# Fitting a minibinder to a bacterial ammonia monooxygenase

A histidine stands on a short helix of the target, with three aromatic side chains from the starting binder gathered around it. The target is a bacterial protein annotated as ammonia monooxygenase, possibly a single domain of it, and the binder has 64 residues. All structures here, and all verdicts on whether a substitution helps or hurts binding, are computed rather than measured.

Target sequence: MSALGSKLRKLEGGRVAFMCPGCQQAHHVTVDGSRGWTFNGDGDRPTFSPSVLVSGTVPITDEEHARLMAGEKIEPVSLICHSFVTDGRIRFLNDCTHDLAGKTMDLPDWPGRAA

Starting binder: MTEKEFYKLREEYYKEYEKLAKEYGWKMEPMFYAYEEDGELSASIEIELYEKDKQVIKFLKIIN

Predicted structure:
């Protein structure tokens, strides 16, 4: 993995990651070749096409992880994050399950090590 | 944490989740990043477990 400007990180498998302020976790898009997203090559003001749709589950907490390993069932919490990323800004569509649904803002810088 | 310590921690989580996935017949899709700059490690361990095509568990550990 390596830095790609202020907003992105390059991952293995021809993928690129950005930090989603709605989910507070990284989202990944495949940008290598004709089968992935179109990417403008700009790690400071990224544009991806088409929209980015993440459909899955909210990450479990450390407490839930410990309970899971002790044999307890953990009920998955659905996550939908649907956005357009254009010129370094993220626009969330109304079907997002988080509290930034319908809002537009600058993508955050990729977080560095914090105290 | 050092890069070496991170890779050891990652393997410990991978072993736990592989055992769990095998027990339930789930597919495990692991991912990580590790980025070091000026002696500081920024890293994550990400593990997704699927029952067929439905995500049933997402584990995320961020190292700052």
């Amino acid at each position: 993995m390596s830095a790609l400007g202020s907003k992105l990180r390059k991952l293995e498998g021809g993928r690129v990651a950005f930090m989603c302020p709605g989910c507070q976790q990284a989202h990944h898009v495949t940008v290598d070749g004709s089968r992935g997203w179109t990417f403008n090559g700009d790690g400071d003001r990224p544009t991806f096409s088409p929209s980015v749709l993440v459909s899955g589950t909210v990450p479990i907490t450390d407490e839930e992880h410990a309970r899971l390993m002790a044999g307890e069932k953990i009920e998955p919490v659905s996550l939908i994050c649907h956005s357009f990323v254009t010129d370094g800004r993220i626009r969330f569509l109304n079907d997002c399950t988080h509290d930034l649904a319908g809002k537009t803002m600058d993508l955050p810088d990729w977080p560095g090590r914090a105290a | 944490m050092t890069e070496k310590e991170f890779y050891k921690l990652r393997e410990e989580y991978y072993k736990e989740y592989e055992k769990l996935a095998k027990e339930y017949g789930w597919k495990m899709e692991p991912m990580f990043y590790a980025y070091e700059e000026d002696g500081e490690l920024s890293a994550s361990i990400e593990i997704e477990l699927y029952e067929k095509d439905k995500q049933v568990i997402k584990f995320l550990k961020i190292i700052n």

The binder's first helix lies against target H65, L68 and M69. Its third strand runs along the target loop from G56 to I60, while its first strand reaches target L11, R15, H28 and W110. Each candidate is made from and compared with the best design so far, called the parent.

## Y33E+L60Q

Would Y33E+L60Q make the binder better or worse at binding the target? Better, according to the prediction.

On the first strand, binder Y33 rests against target M1, L11 and W110. Glutamate keeps the L11 contact, forms a salt bridge with target R15 and hydrogen-bonds to the backbone of target E12, despite that residue's like charge. On the third strand, binder Q60 stays against target Q25 and trades contact with P59 for a hydrogen bond to the A26 backbone. The new polar pairings plausibly help, though neither substitution can be credited alone. Both carry forward.

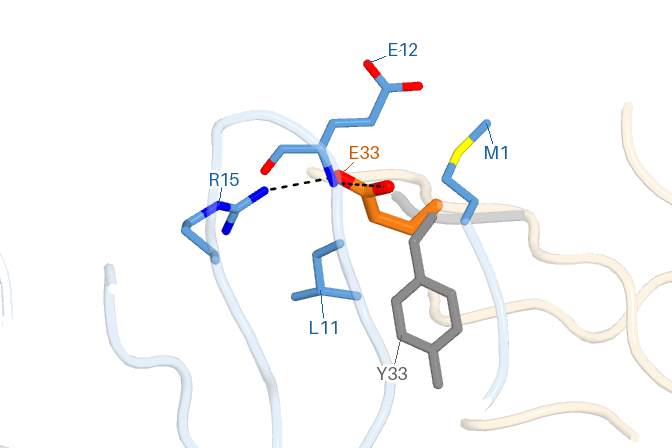
Y33E near target M1, L11, E12 and R15, with the old binder overlaid on the new pose, the old side chain gray, the new one orange and target residues blue. The close-ups each come from a single predicted structure, whose polar contacts are dashed; only those that persist from model to model count as bonds in the text.

## Q60V+N64Q

Is Q60V+N64Q predicted to bind more strongly? No, it appears to bind more weakly.

Binder V60 touches target P59 instead of Q25 and A26, and its side chain cannot hydrogen-bond. At the binder's tail, Q64 keeps target G112 but loses R113 and the asparagine's bond to the P111 backbone. Losing these bonds to the target backbone may explain the decline. The parent stays.

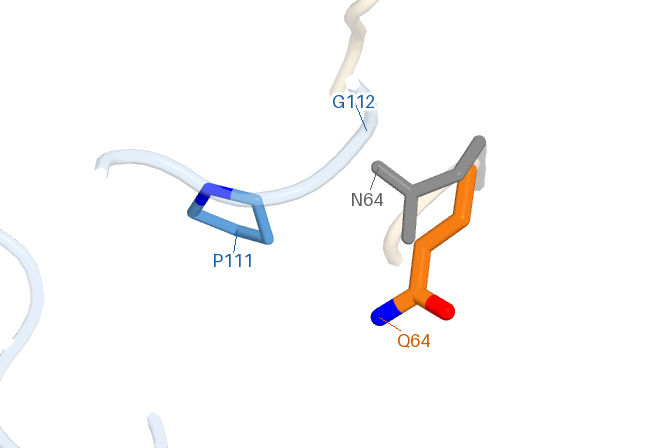
N64Q beside target P111 and G112, with the old binder overlaid on the new pose.

## Y35F+V56I

What should Y35F+V56I do to complex formation? It is predicted to have little effect.

Removing the hydroxyl from binder Y35, on the first strand, removes a hydrogen bond to target W110. The ring still lies against target R9 and W110 and exchanges M1 for L11, so packing may be enough here. Binder position 56 only grazes target T57 and P76 with either side chain. Neither substitution is kept.

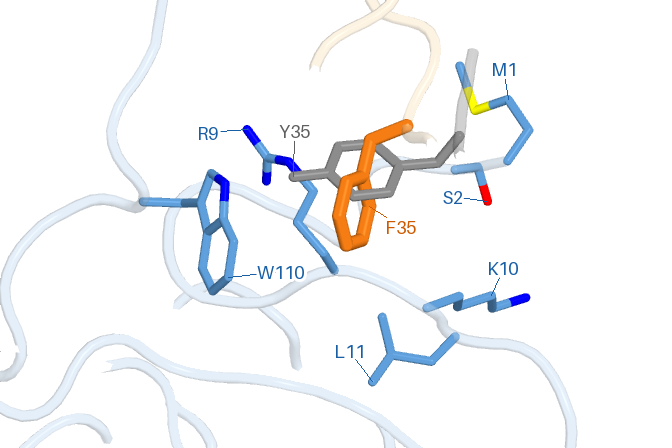
Y35F among target M1, S2, R9, K10, L11 and W110.

## E16I+I62L

Does E16I+I62L improve the fit to the target? No, predicted binding is far worse.

Binder position 16, on the helix, still touches target M69, and position 62, on the third strand, still touches target W110. Elsewhere, binder Y17 loses target M69 while binder D38 gains a salt bridge to target R113. These modest shifts do not explain so large a drop, and the parent stands.

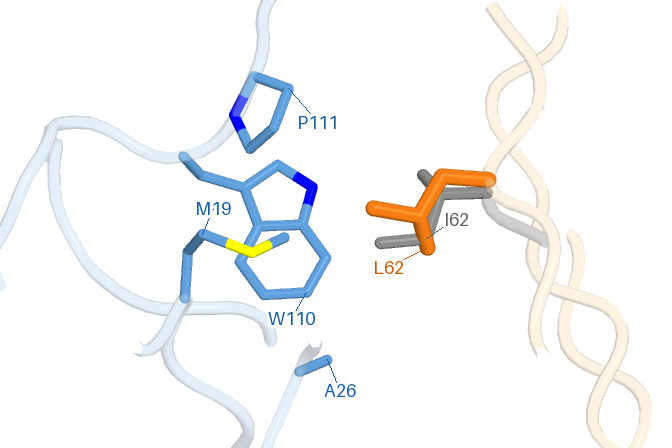
I62L near target M19, A26, W110 and P111.

## M31I

Would M31I strengthen or weaken binding? It is expected to weaken it.

On the first strand, binder M31 lies against target H28, which isoleucine hardly reaches. Binder N64 also loses target R113. Isoleucine branches close to the backbone and may fit less easily than flexible methionine, but the contacts do not establish a cause. M31 stays.

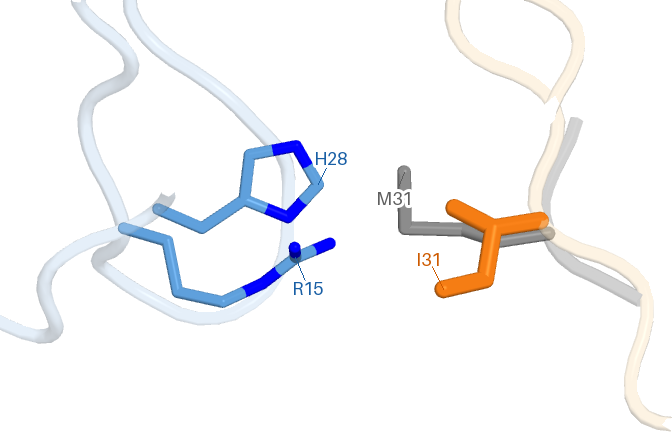
M31I beside target R15 and H28.

## A34I

Is the A34I candidate predicted to hold the target more tightly? No, it looks comparable.

Alanine and isoleucine at this first-strand position both just brush target M1, so the extra bulk seems to find nothing to fill. Binder Y35 loses its hydrogen bond to target W110, and binder E37 and N64 lose contacts with target R113, without evident cost. The parent is retained.

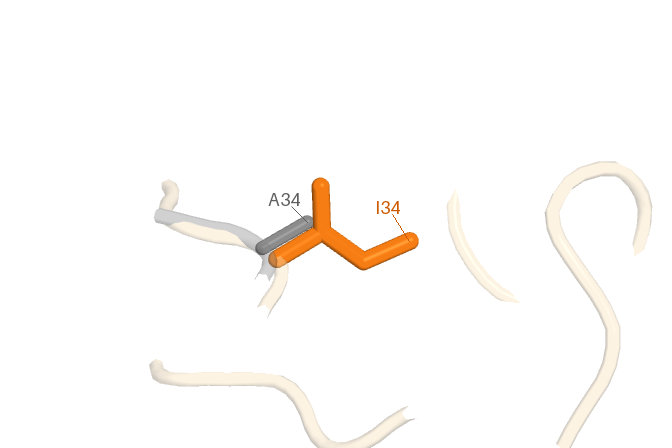
A34I, with no target residue close enough to be drawn.

## L20V+F59Y

How should L20V+F59Y affect complex formation? The prediction favors the complex.

On the third strand, binder Y59 preserves the phenylalanine's contacts with target I60 and H65 and adds a hydrogen bond to target D62, a natural partner for a hydroxyl. On the helix, binder V20 touches target L68 and M69, where leucine meets only L68. Binder Y17 also gains target L68, and binder Y24 gains target K73. Closer helix packing, the new bond or both could be responsible. The pair carries forward.

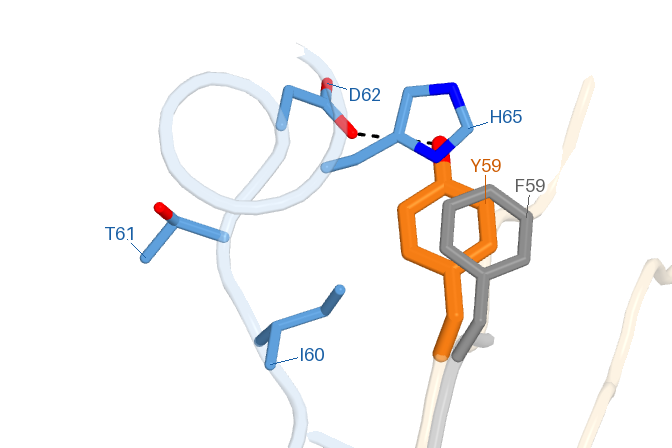
F59Y with target I60, T61, D62 and H65.

## I57F+K61N

Does I57F+K61N make the surfaces more complementary? No, modelled binding worsens sharply.

Both positions are on the third strand. Binder I57 fits against target I60 and L68, whereas the bulkier phenylalanine keeps only I60. Binder K61 forms a salt bridge with target D62, which short, neutral asparagine scarcely reaches. Binder Y59 also loses its bond to D62, and binder Y17 its contact with L68. Either the disturbed packing or the lost charge pairing could be costly. The candidate is dropped.

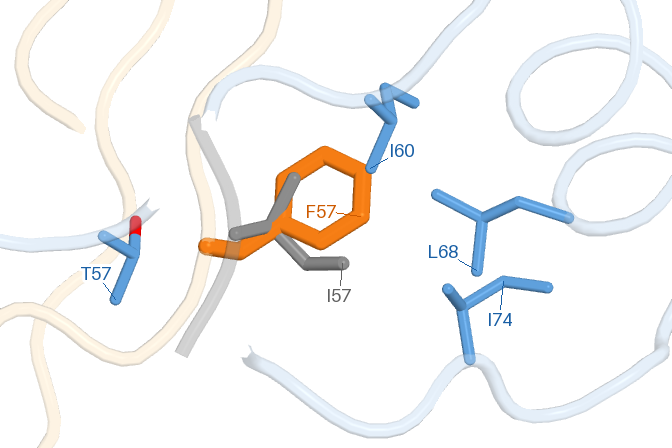
I57F among target T57, I60, L68 and I74.

## S44L

Would S44L tighten or loosen the binder's hold on the target? It is predicted to tighten it.

Binder S44, on the second strand, has no lasting contact with the target. Leucine reaches target L11 and A26, and covering these nonpolar side chains is a likely source of the gain. Binder E33 also settles against target E12 and its backbone while leaving M1, and binder Y24 loses target K73. S44L joins the parent.

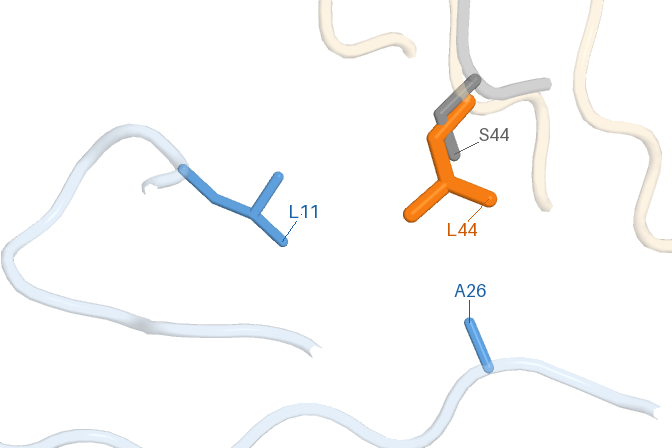
S44L beside target L11 and A26.

## M31N

Is M31N predicted to bind more strongly? No, it appears about equal to the parent.

Binder N31 only skims target R15 and H28, giving up methionine's packing against the histidine. Binder E33 and L44 lose packing with target E12 and L11, respectively. The H28 contact therefore seems dispensable, and isoleucine's earlier penalty may reflect its shape, although the parents differ. M31 remains.

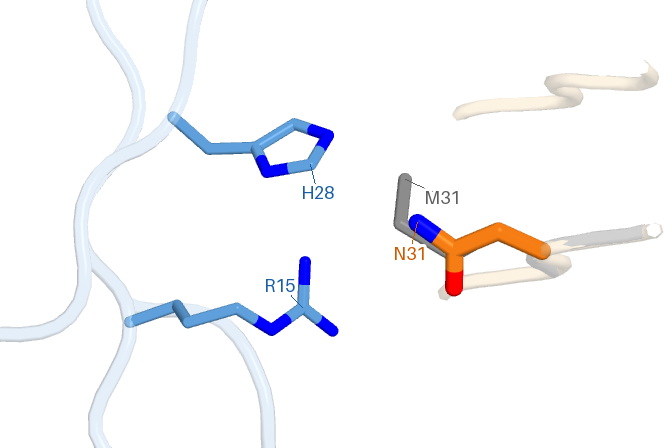
M31N near target R15 and H28.

## Y13T+E46Y

What is the expected effect of Y13T+E46Y on the complex? Its formation is predicted to be strongly disfavored.

Binder Y13, on the helix, leans on target H65, while the smaller threonine makes no stable contact. On the second strand, binder E46 hydrogen-bonds to target H28; tyrosine instead lies against that histidine and bonds to the target A26 backbone. Uncovering H65 may be the problem, but the substitution at 46 could contribute too. Neither is kept.

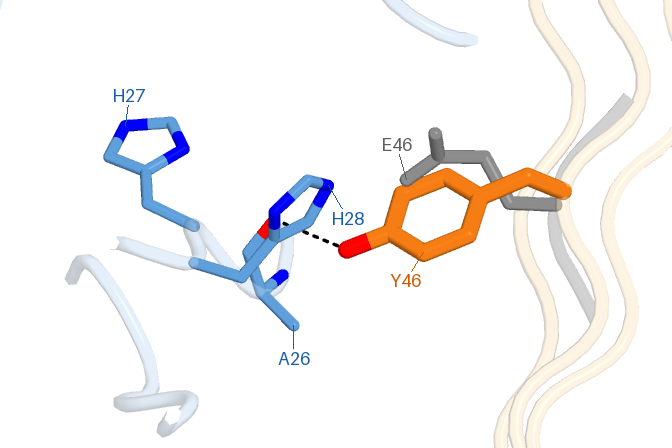
E46Y with target A26, H27 and H28.

## E16F+Y59Q

Does E16F+Y59Q improve the interface? No, computed binding is much worse.

Binder F16 spreads across target H65, L68 and M69, where glutamate touches only M69, and binder Y17 and V20 lose that methionine. Binder Q59 keeps target I60 and hydrogen-bonds to H65, but gives up the ring packing on H65 and the bond to D62. New first-strand contacts with target M1 and L11 apparently cannot compensate. The parent stays.

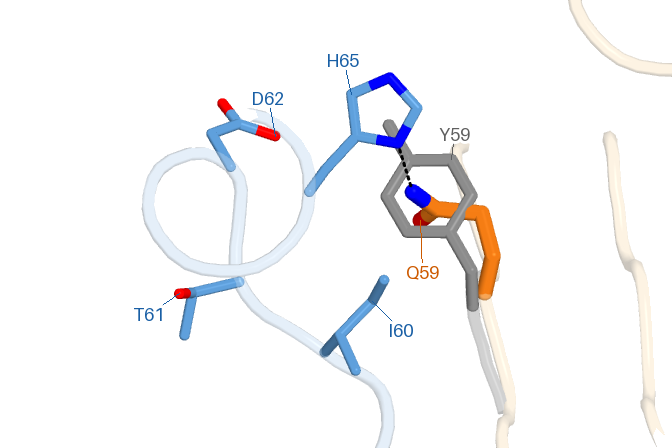
Y59Q near target I60, T61, D62 and H65.

## E16F

Would E16F alone help or hurt binding? It is predicted to hurt.

The ring again covers target H65, L68 and M69, and binder Y17 and V20 again lose M69. Binder I57 also loses target I60. A large side chain here seems to gain contacts at its neighbors' expense. The penalty is smaller than for E16F+Y59Q, suggesting that Y59Q adds a cost of its own in that pair. E16 stays.

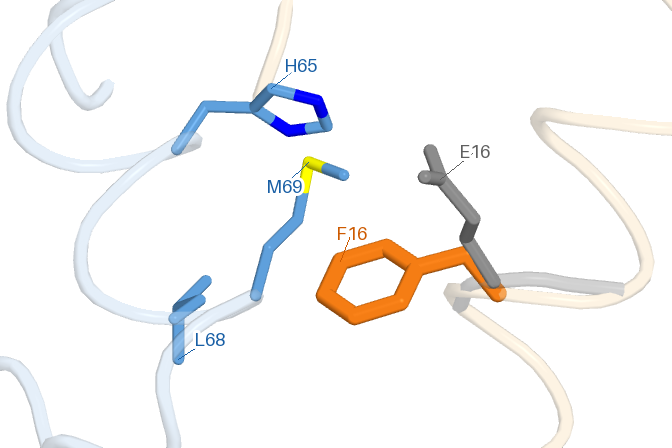
E16F beside target H65, L68 and M69.

## V20F+E40Q

Is V20F+E40Q predicted to bind more tightly? No, it appears weaker.

Despite its size, binder F20 touches only target L68, losing valine's contact with M69. On the second strand, binder Q40 replaces a salt bridge to target R113 with a hydrogen bond. An awkward fit between the helices is plausible, but the two effects cannot be separated. The parent is unchanged.

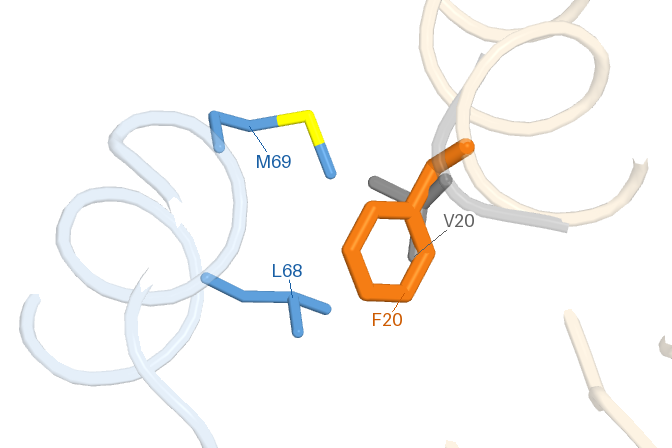
V20F next to target L68 and M69.

## E16K

How should E16K change complex formation? It is predicted to leave it essentially unaffected.

Lysine touches target M69 as glutamate does. Binder V20 loses M69, while binder E37 gains contact with target R113. Since reversing the charge is tolerated, position 16 may depend more on a slim, flexible side chain than on electrostatics. E16K is not carried forward.

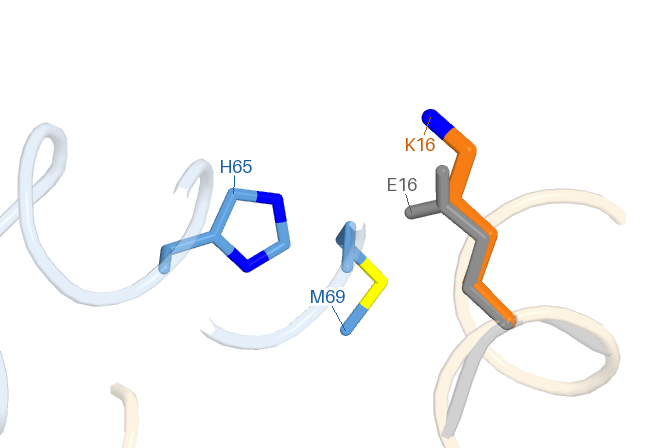
E16K near target H65 and M69.

## D38H+K58N

Does D38H+K58N give a better match to the target? No, predicted binding is about the same.

In a binder loop, D38 has no persistent target contact, and histidine merely brushes target R113, A114 and A115. On the third strand, binder N58 preserves lysine's hydrogen bond to target Q25, contact with P59 and backbone pairing with I60, and adds a bond to the T57 backbone. That continuity may explain the tie. The parent stands.

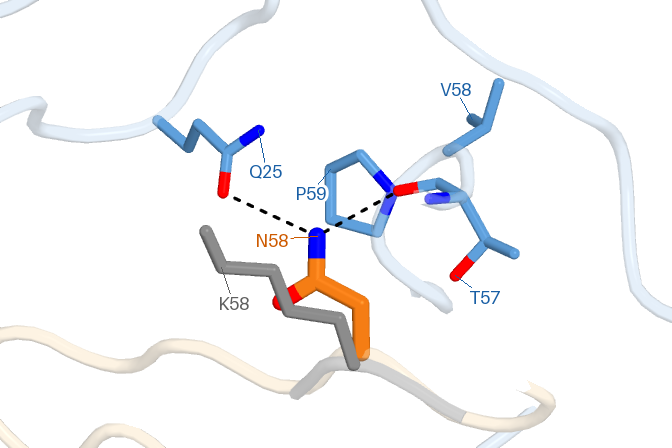
K58N with target Q25, T57, V58 and P59.

## E33W+E40Y

Would the binder grip the target more or less firmly with E33W+E40Y? Neither, according to the prediction.

Binder W33 gives up the salt bridge to target R15 and the bond to the E12 backbone, but lies across L11, E12, R15 and H28. Binder Y40 exchanges its salt bridge to target R113 for packing and a hydrogen bond. Binder M31 and L44 lose target H28 and L11, respectively. Aromatic rings often sit well against arginine, which may offset the losses. Neither substitution is adopted.

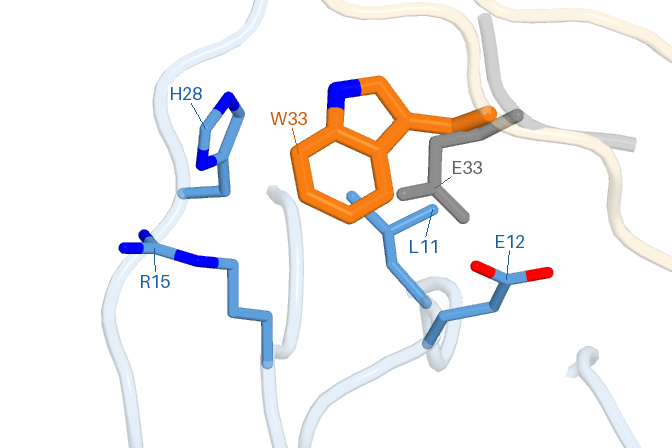
E33W among target L11, E12, R15 and H28.

## Q55H

Is Q55H predicted to strengthen binding? No, it appears comparable.

On the third strand, binder H55 reproduces glutamine's packing against target G56 and T57 and its hydrogen bonds to T57. Both side chains can donate and accept hydrogen bonds, which probably makes them interchangeable here. The parent keeps Q55.

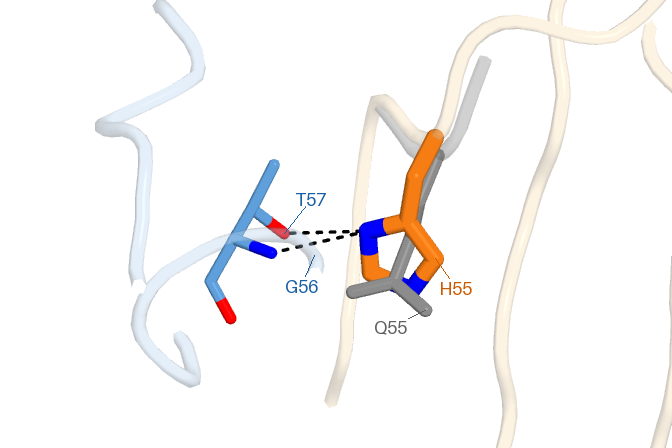
Q55H beside target G56 and T57.

## What this target wants from a binder

The best design is L20V+Y33E+S44L+F59Y+L60Q. It has a confidently modelled interface and is predicted to bind far better than the start.

Final binder: MTEKEFYKLREEYYKEYEKVAKEYGWKMEPMFEAYEEDGELSALIEIELYEKDKQVIKYQKIIN

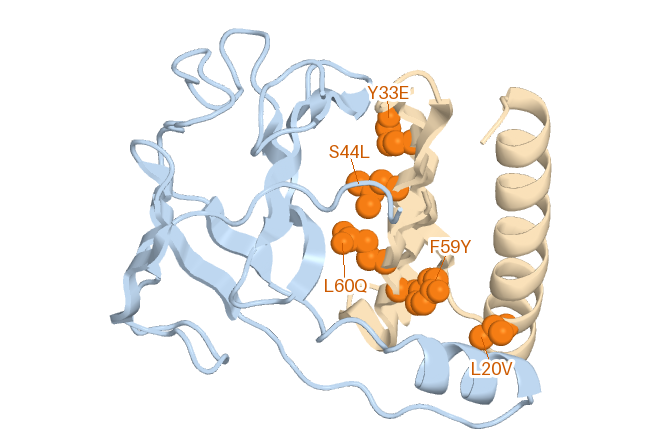
The whole final complex, with the target pale blue, the binder pale orange and the side chains that differ from the start as orange spheres.

Around target H65, L68 and M69, the predictions favor binder tyrosines at 13, 17 and 59, with compact aliphatic side chains at 20 and 57. Binder Y59 and K61 supply a hydroxyl and a positive charge for target D62. Much of this evidence comes from paired substitutions, and Y17 is never varied. Binder position 16 accepts flexible glutamate or lysine.

Along the binder's strands, the clearest single gain is leucine at 44, against target L11 and A26. The favored designs also have glutamine at 60 bonding to the target backbone, glutamate at 46 meeting target H28, and isoleucine at 62 against target W110. Binder glutamates at 33 and 40 pair with target arginines, although an aromatic pair does about as well. Binder positions 35, 55 and 58 tolerate replacements that preserve their main contacts.

The predictions disfavor phenylalanine at binder position 16 and isoleucine at 31. They also go against the pairs that put phenylalanine at 20 or 57, remove the ring at 13 or 59, place valine at 60, or combine E16I with I62L. Overall, they favor adding nonpolar bulk where it reaches target surface without displacing the packing around the target's helix.